# A nanobody against a DUF3489 domain-containing protein

The target was a DUF3489 domain-containing protein from Erythrobacteraceae.

Target sequence: MTKTKEKKLNSSKANAKRKTKASIVEGLLAREDGASLDAIGKSTGWQTHSSRAFLTGLRKKGCELVRYKDGQGASIYKLTSRNVDEGTS

Starting nanobody, numbered sequentially along the chain: DVQLVESGGGLVQAGGSLRVSCAASGRTSSIIAMGWFRQAPGKEREFVAAIIWSIGITYYADSVKGRFTISRDSAKNTVYLQMNSLKPEDTAVYYCAAAGPYTIPQVDDESDYNYWGQGTQVTVSS

In silico complex, binder last:
């Protein structure tokens, strides 16, 4: 049963914020400069492993991403093509 | 299922220019990025430049920034590397490579590229 009780909390809090953490991260990733895991964590409060899991989730949904190392060795991720999940209810 | 063929290598004097090309064929719709790597005698292969196929954004190794330009012709599935202000230390075999699909490739890491050309020799005399 996948019901969710996401409930009102889901609807009211998410509506009040309008921008979910996922949406904020996707915006960072779409910028020309992309985003590091550190920048994702600072924007969301996520730990590094959660930020990595989010990126893997985007790829599994059909988004195209790349990464490169900056001069300090940190990985910078860039969203290069979006694929909107068709979650047909 | 993707084949890459380089061309355009040769001998050039220091300070000169040369353009190498890489034509892709096969299942090219799956390519996320194409790049150039080079290997000088006795050294490990190193990243030179890459271009993201879908949006045309480019990346360069620090040693070639400002001198080399990677570009693409998407209608011909071809990438080019324009090399200007060449130095003897640019002498190497230049390899074309392509990455994709179904990964998040690190554009400067050769282990994330799954298709490779045969290489073309570039020699810069002093």
């Amino acid at each position: 049963m996948t019901k969710t009780k996401e409930k009102k909390l889901n609807s009211s809090k998410a509506n009040a914020k309008r921008k979910t953490k996922a949406s904020i991260v996707e915006g960072l990733l779409a910028r020309e400069d992309g985003a590091s895991l550190d920048a994702i964590g600072k924007s969301t409060g996520w730990q590094t492993h959660s930020s990595r899991a989010f990126l893997t989730g985007l790829r599994k949904k059909g988004c195209e991403l790349v990464r490169y190392k900056d001069g300090q060795g940190a990985s910078i991720y860039k969203l290069t093509s979006r694929n909107v999940d068709e979650g047909t209810s | 299922d993707v084949q890459l063929v380089e061309s355009g290598g040769g001998l050039v004097q220091a300070g000169g220019s040369l353009r190498v090309s890489c034509a892709a064929s096969g299942r090219t719709s799956s390519i996320i990025a194409m790049g150039w790597f080079r290997q000088a005698p006795g050294k490990e292969r190193e990243f030179v430049a890459a271009i993201i196929w879908s949006i045309g954004i480019t990346y360069y190794a620090d040693s070639v920034k400002g001198r080399f330009t990677i570009s693409r012709d998407s209608a011909k599935n071809t990438v080019y590397l324009q090399m200007n202000s060449l130095k003897p230390e640019d002498t190497a075999v230049y390899y074309c490579a392509a990455a994709g699909p179904y990964t998040i490739p690190q554009v400067d890491d050769e282990s994330d590229y799954n298709y490779w050309g045969q290489g073309t020799q570039v020699t810069v005399s002093s």

All structures and binding effects here were computed rather than measured, and the predictions may be mistaken.

## CDR3 along the target's helix and strand

Trial 1 made the replacement Y102R in CDR3, with no predicted change in binding relative to the starting design, which remained the reference. The tyrosine's hydrogen bond to target R59, made through the backbone, gave way to a glancing contact, and binder I104 stopped packing against R59. Neither loss appeared to matter much.

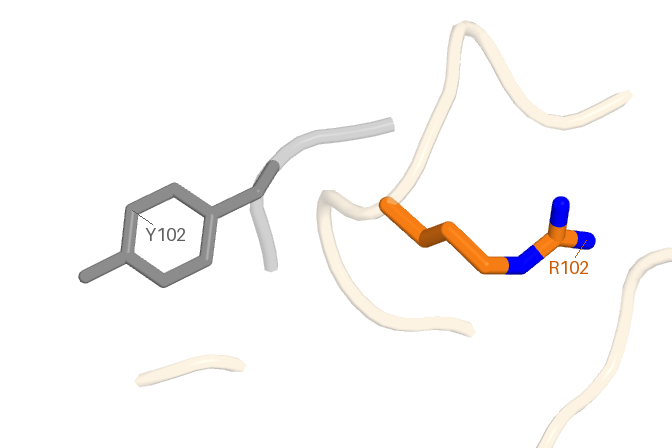
Y102R, with no target residue near enough to draw; close-ups show the old side chain in gray, the new in orange and target residues in blue. Only one of the repeated predictions is pictured each time, with dashes for its possible hydrogen bonds; the description keeps to bonds found in a majority of the models.

In trial 2, V107Q brought a large predicted loss. Binder V107 had rested against target V66 and Y68 while pairing its backbone with R67. The variant had no reliable bound structure, perhaps because a long, polar glutamine suited this hydrophobic patch poorly.

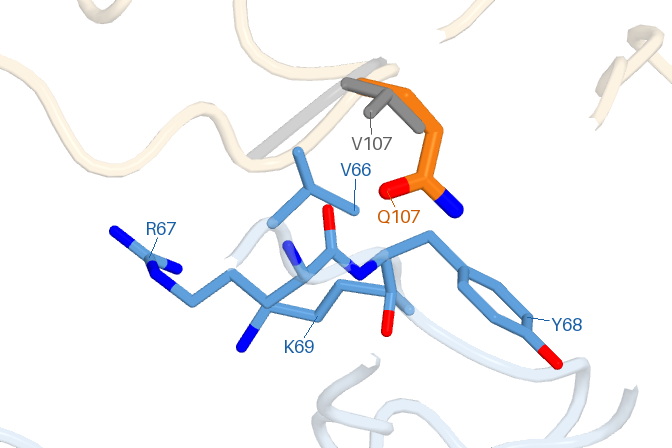
V107Q, overlaid on the reference's pose, with target V66, R67, Y68 and K69.

Q106Y, in trial 3, ranked far lower than the reference. The glutamine had hydrogen-bonded to target R67 and lain against R67 and K69. With tyrosine, the nanobody could not be placed with confidence, leaving no new contacts to interpret.

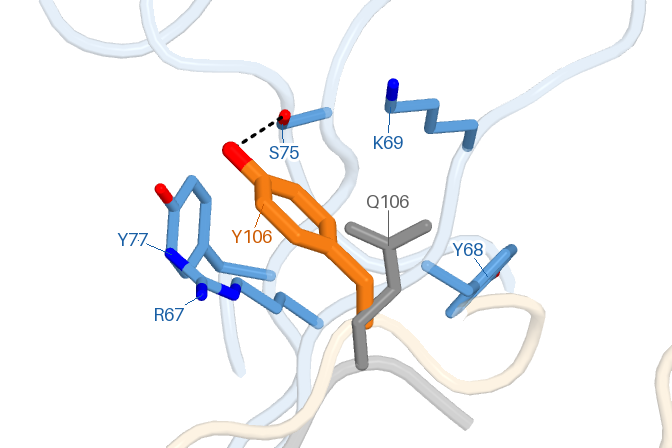
Q106Y with target R67, Y68, K69, S75 and Y77.

Trial 4, Y102E, produced a predicted gain and became the reference. Glutamate kept the backbone hydrogen bond with target R59, while binder S54 lost its hydrogen bond to target E64. A negative charge may have suited the lysine- and arginine-rich target, but no new salt bridge appeared, and the contacts alone did not explain the gain.

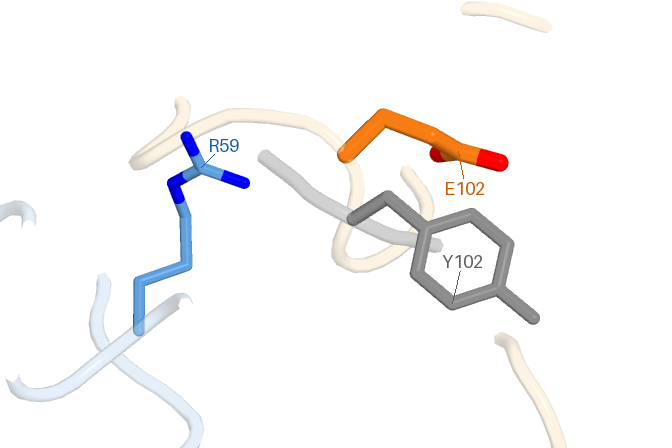
Y102E beside target R59.

Trial 5 introduced Q106L, and the predicted loss was large. Leucine could not supply the glutamine's side-chain hydrogen bond to target R67, although without a dependable model of the complex the cause remained uncertain.

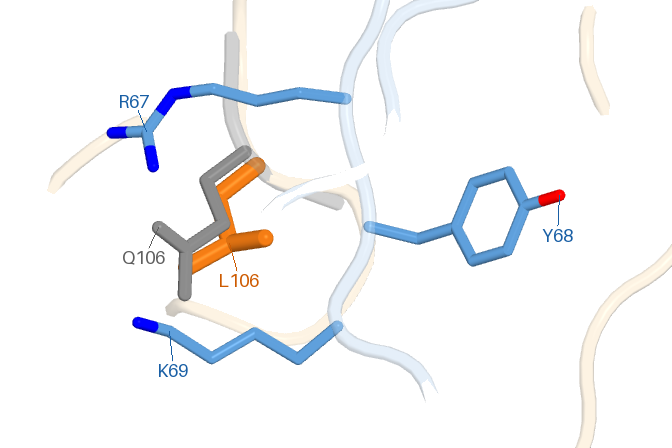
Q106L with target R67, Y68 and K69.

Trial 6 repeated Q106Y, now alongside E102, and ranked level with the reference, so it was not kept. The tyrosine lay against target R67, Y68, K69 and S75 and hydrogen-bonded to S75. This broader contact may have offset two losses: the glutamine's hydrogen bond and the salt bridge from binder D112, both to R67. The contrast with trial 3 showed that a replacement's predicted effect could depend on the surrounding sequence.

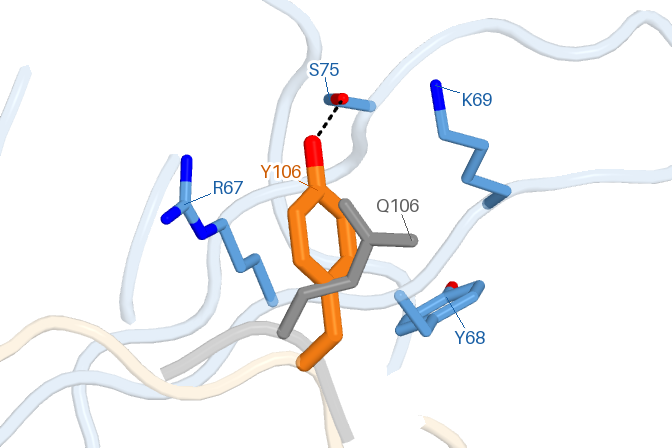
Q106Y with target R67, Y68, K69 and S75.

E102N gave a predicted loss in trial 7. Asparagine preserved the backbone hydrogen bond with target R59, so that bond could not account for the difference. Removing the negative charge may have contributed, although charge alone would not explain why arginine had matched tyrosine here.

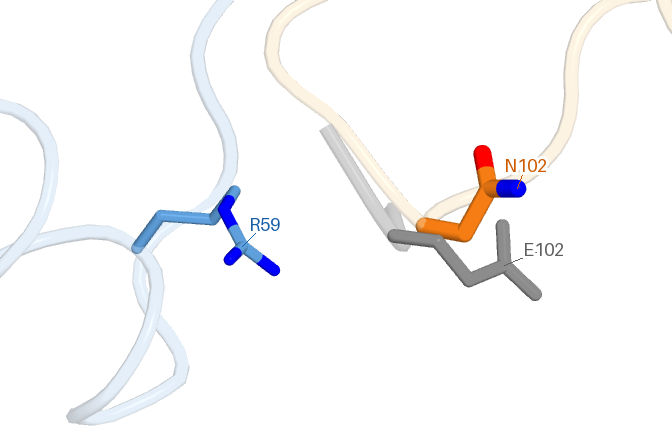
E102N beside target R59.

With Q106N, trial 8 ranked far lower. Asparagine carries the same amide as glutamine on a side chain one carbon shorter, which might have compromised both the hydrogen bond to target R67 and the packing along K69. No trustworthy structure emerged to test that idea.

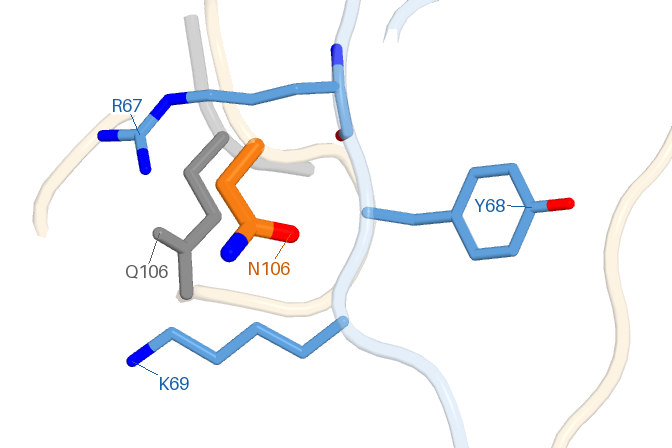
Q106N with target R67, Y68 and K69.

Trial 9 tested T103Y, which resulted in a predicted loss. The threonine had only grazed target R59 and L65, and the tyrosine grazed R59 alone. The larger ring added no packing, though such faint contacts said little about the cause.

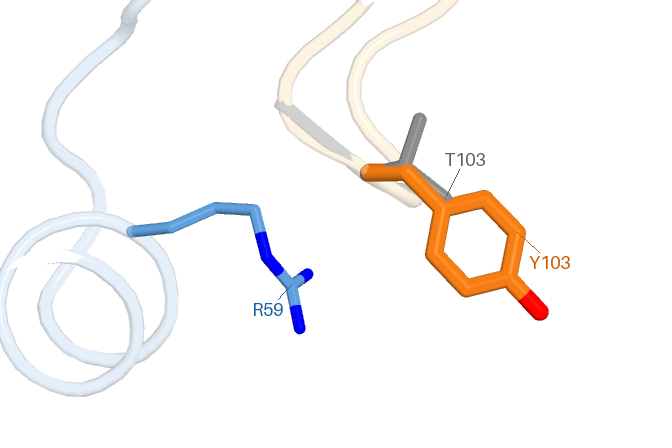
T103Y near target R59.

A large predicted loss followed I104R in trial 10. Binder I104 had nestled between the target's helix, at L55 and R59, and its strands, at L65, V66, R67 and Y77, with a backbone hydrogen bond to R67. The variant's placement was unreliable. A long, positive side chain was probably a poor match for a largely hydrophobic pocket already bordered by two arginines.

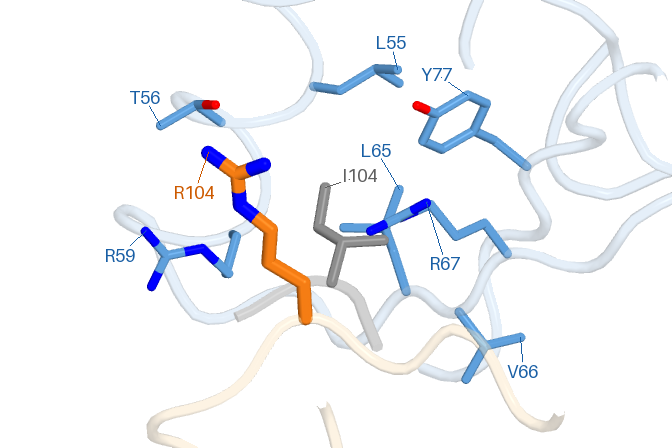
I104R, overlaid on the reference's pose, with target L55, T56, R59, L65, V66, R67 and Y77.

## CDR2 and CDR3 around the central strand

Trial 11 combined I52V/E102D/Q106I and ranked far lower. In the reference, I52 of CDR2 had packed against target V66 and T80, while E102 bonded to R59 and Q106 to R67. Two side chains were shortened and the third lost its amide. No convincing complex was obtained, and the loss could not be assigned to any one replacement.

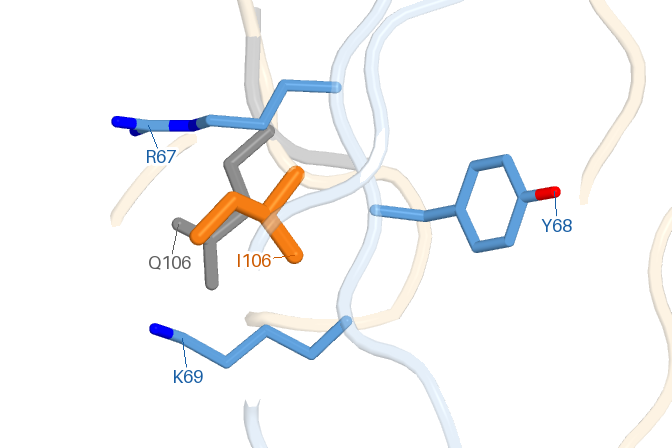
Q106I with target R67, Y68 and K69.

In trial 12, the CDR2 replacement Y59V led to a predicted loss. The binder's tyrosine had packed against target Y68, whereas valine made no lasting contact with the target. The smaller side chain apparently could not reach far enough to stand in for the aromatic ring.

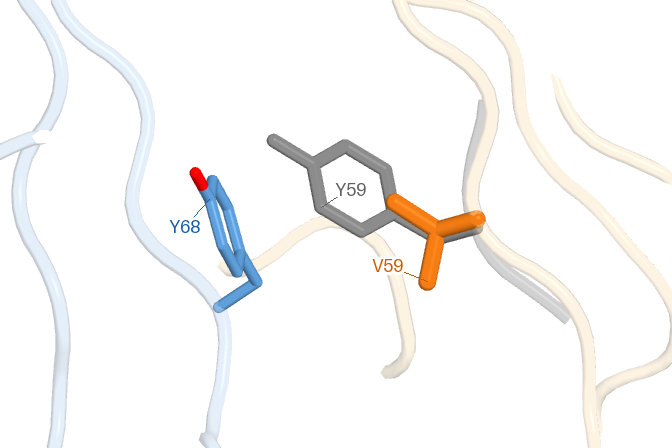
Binder Y59V beside target Y68.

I104Q placed trial 13 far below the reference, with no well-defined binding arrangement. Glutamine would have put a polar amide among target L55, L65 and Y77, where isoleucine had offered only hydrocarbon. Because glutamine is neutral, positive charge could not be the whole explanation for losses at this position.

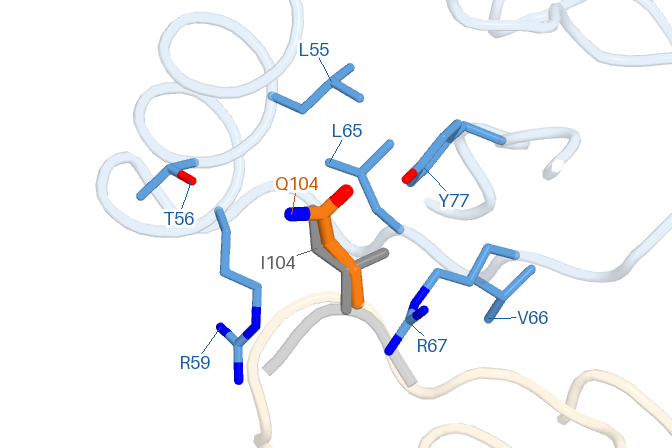
I104Q with target L55, T56, R59, L65, V66, R67 and Y77.

For V107T, in trial 14, the predicted loss was large, and the model did not settle on a credible complex. Threonine has nearly the shape of valine but exchanges a methyl group for a hydroxyl. Together with V107Q, this suggested that the patch formed by target V66 and Y68 favored a nonpolar partner.

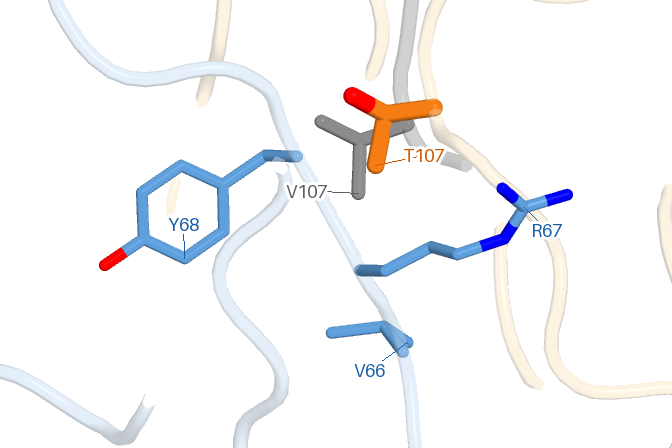
V107T with target V66, R67 and Y68.

Trial 15 made the replacement I104L and ranked far lower. Leucine matches isoleucine in size and hydrophobicity but branches one carbon farther from the backbone, and it yielded no reliable bound structure. Taken with the arginine and glutamine results, this implied that the pocket beside target L55 and L65 selected for shape as well as nonpolar character.

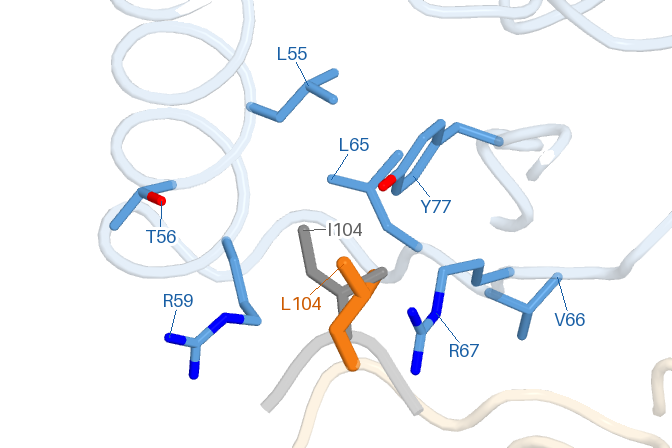
I104L with target L55, T56, R59, L65, V66, R67 and Y77.

S54K, in CDR2, gave trial 16 a predicted gain and was carried into the new reference. Serine had hydrogen-bonded to the backbone of target T80. Lysine instead packed against target E64 and formed a salt bridge with it, while binder I57 gained a contact with target K78. Pairing a long, positive side chain with the acidic E64 was the likeliest source of the improvement.

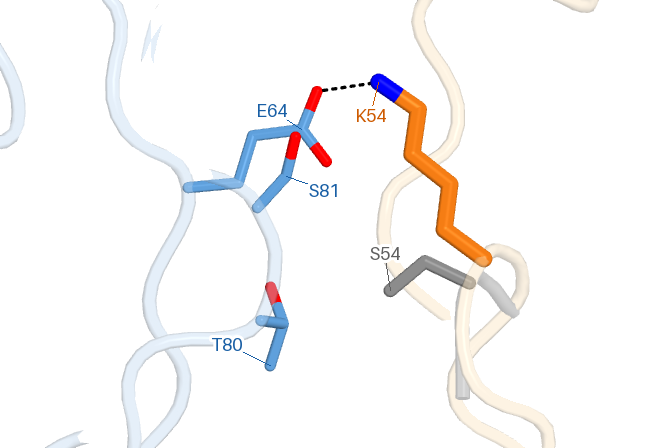
S54K with target E64, T80 and S81.

Trial 17, Q106A, ranked lower than this reference. Alanine still touched target R67 but gave up the hydrogen bond to it and the packing on K69; binder I57 also lost contact with target K78. A methyl group was enough to retain a bound arrangement in this background, but the longer side chain's interactions appeared to be worth keeping.

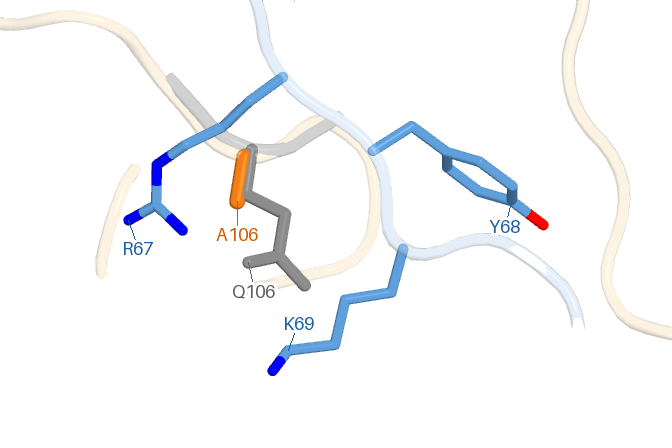
Q106A with target R67, Y68 and K69.

## CDR1 and CDR3 at opposite ends of the strand

Trial 18 joined I32L/Q106Y/D108E for a predicted gain, and all three replacements were kept. In CDR1, L32 retained the isoleucine's contact with target E64 and added V66. Y106 again traded the glutamine's hydrogen bond to target R67 for one to S75, packing across R67, Y68, K69 and S75. Where D108 had made no persistent contact, the longer E108 reached target Y68 and hydrogen-bonded to the backbone of K69.

Elsewhere, binder P101 gained packing on target E64, while K54 lost its packing there but kept the salt bridge. Binder I57 parted from target K78, and binder D112 from target R67. Wider coverage of the strand plausibly outweighed these losses, but no single replacement could be credited.

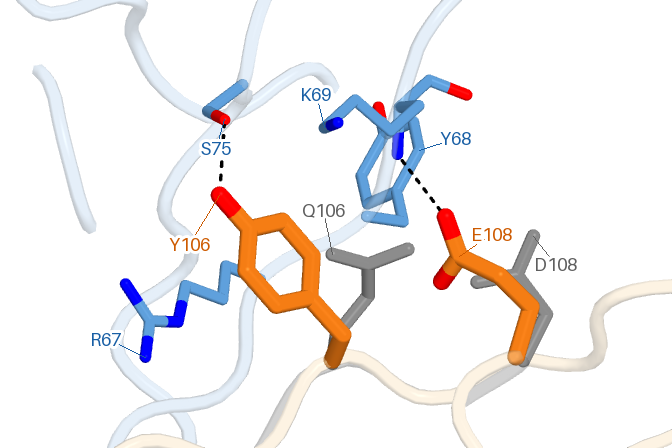
Q106Y and D108E with target R67, Y68, K69 and S75.

## What the target wants from a binder

The best design, I32L/S54K/Y102E/Q106Y/D108E, ranked far higher than the starting nanobody and had a confidently predicted interface.

Its sequence: DVQLVESGGGLVQAGGSLRVSCAASGRTSSILAMGWFRQAPGKEREFVAAIIWKIGITYYADSVKGRFTISRDSAKNTVYLQMNSLKPEDTAVYYCAAAGPETIPYVEDESDYNYWGQGTQVTVSS

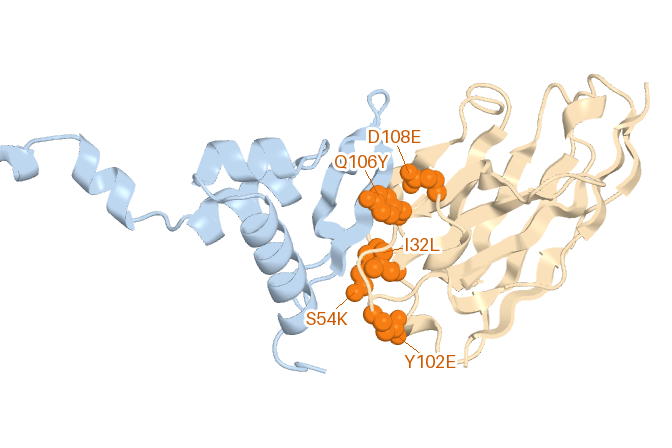
The whole final complex, with the target in pale blue, the binder in pale orange and side chains that differ from the start as orange spheres.

The predictions favored a CDR3 laid along the target's E64–K69 strand, with the backbones of binder P105 and V107 hydrogen-bonded to that of R67. They favored isoleucine at binder position 104, in the pocket between helix and strands, and valine at 107, against target V66. Every replacement tried at these two positions, however conservative, caused a large predicted loss.

Around this core, the models preferred lysine at binder position 54 for target E64, an aromatic ring at binder position 59 for target Y68, and glutamate at 102 near target R59. Position 106 accepted glutamine or, depending on the background, tyrosine, both long enough to pack along the strand and able to hydrogen-bond. L32 and E108 extended the contact but were supported only in combination.

The changes to avoid, by these predictions, were reshaping binder I104, making 104 or 107 polar, placing a short or aliphatic side chain at 106, and introducing tyrosine at 103 or valine at 59.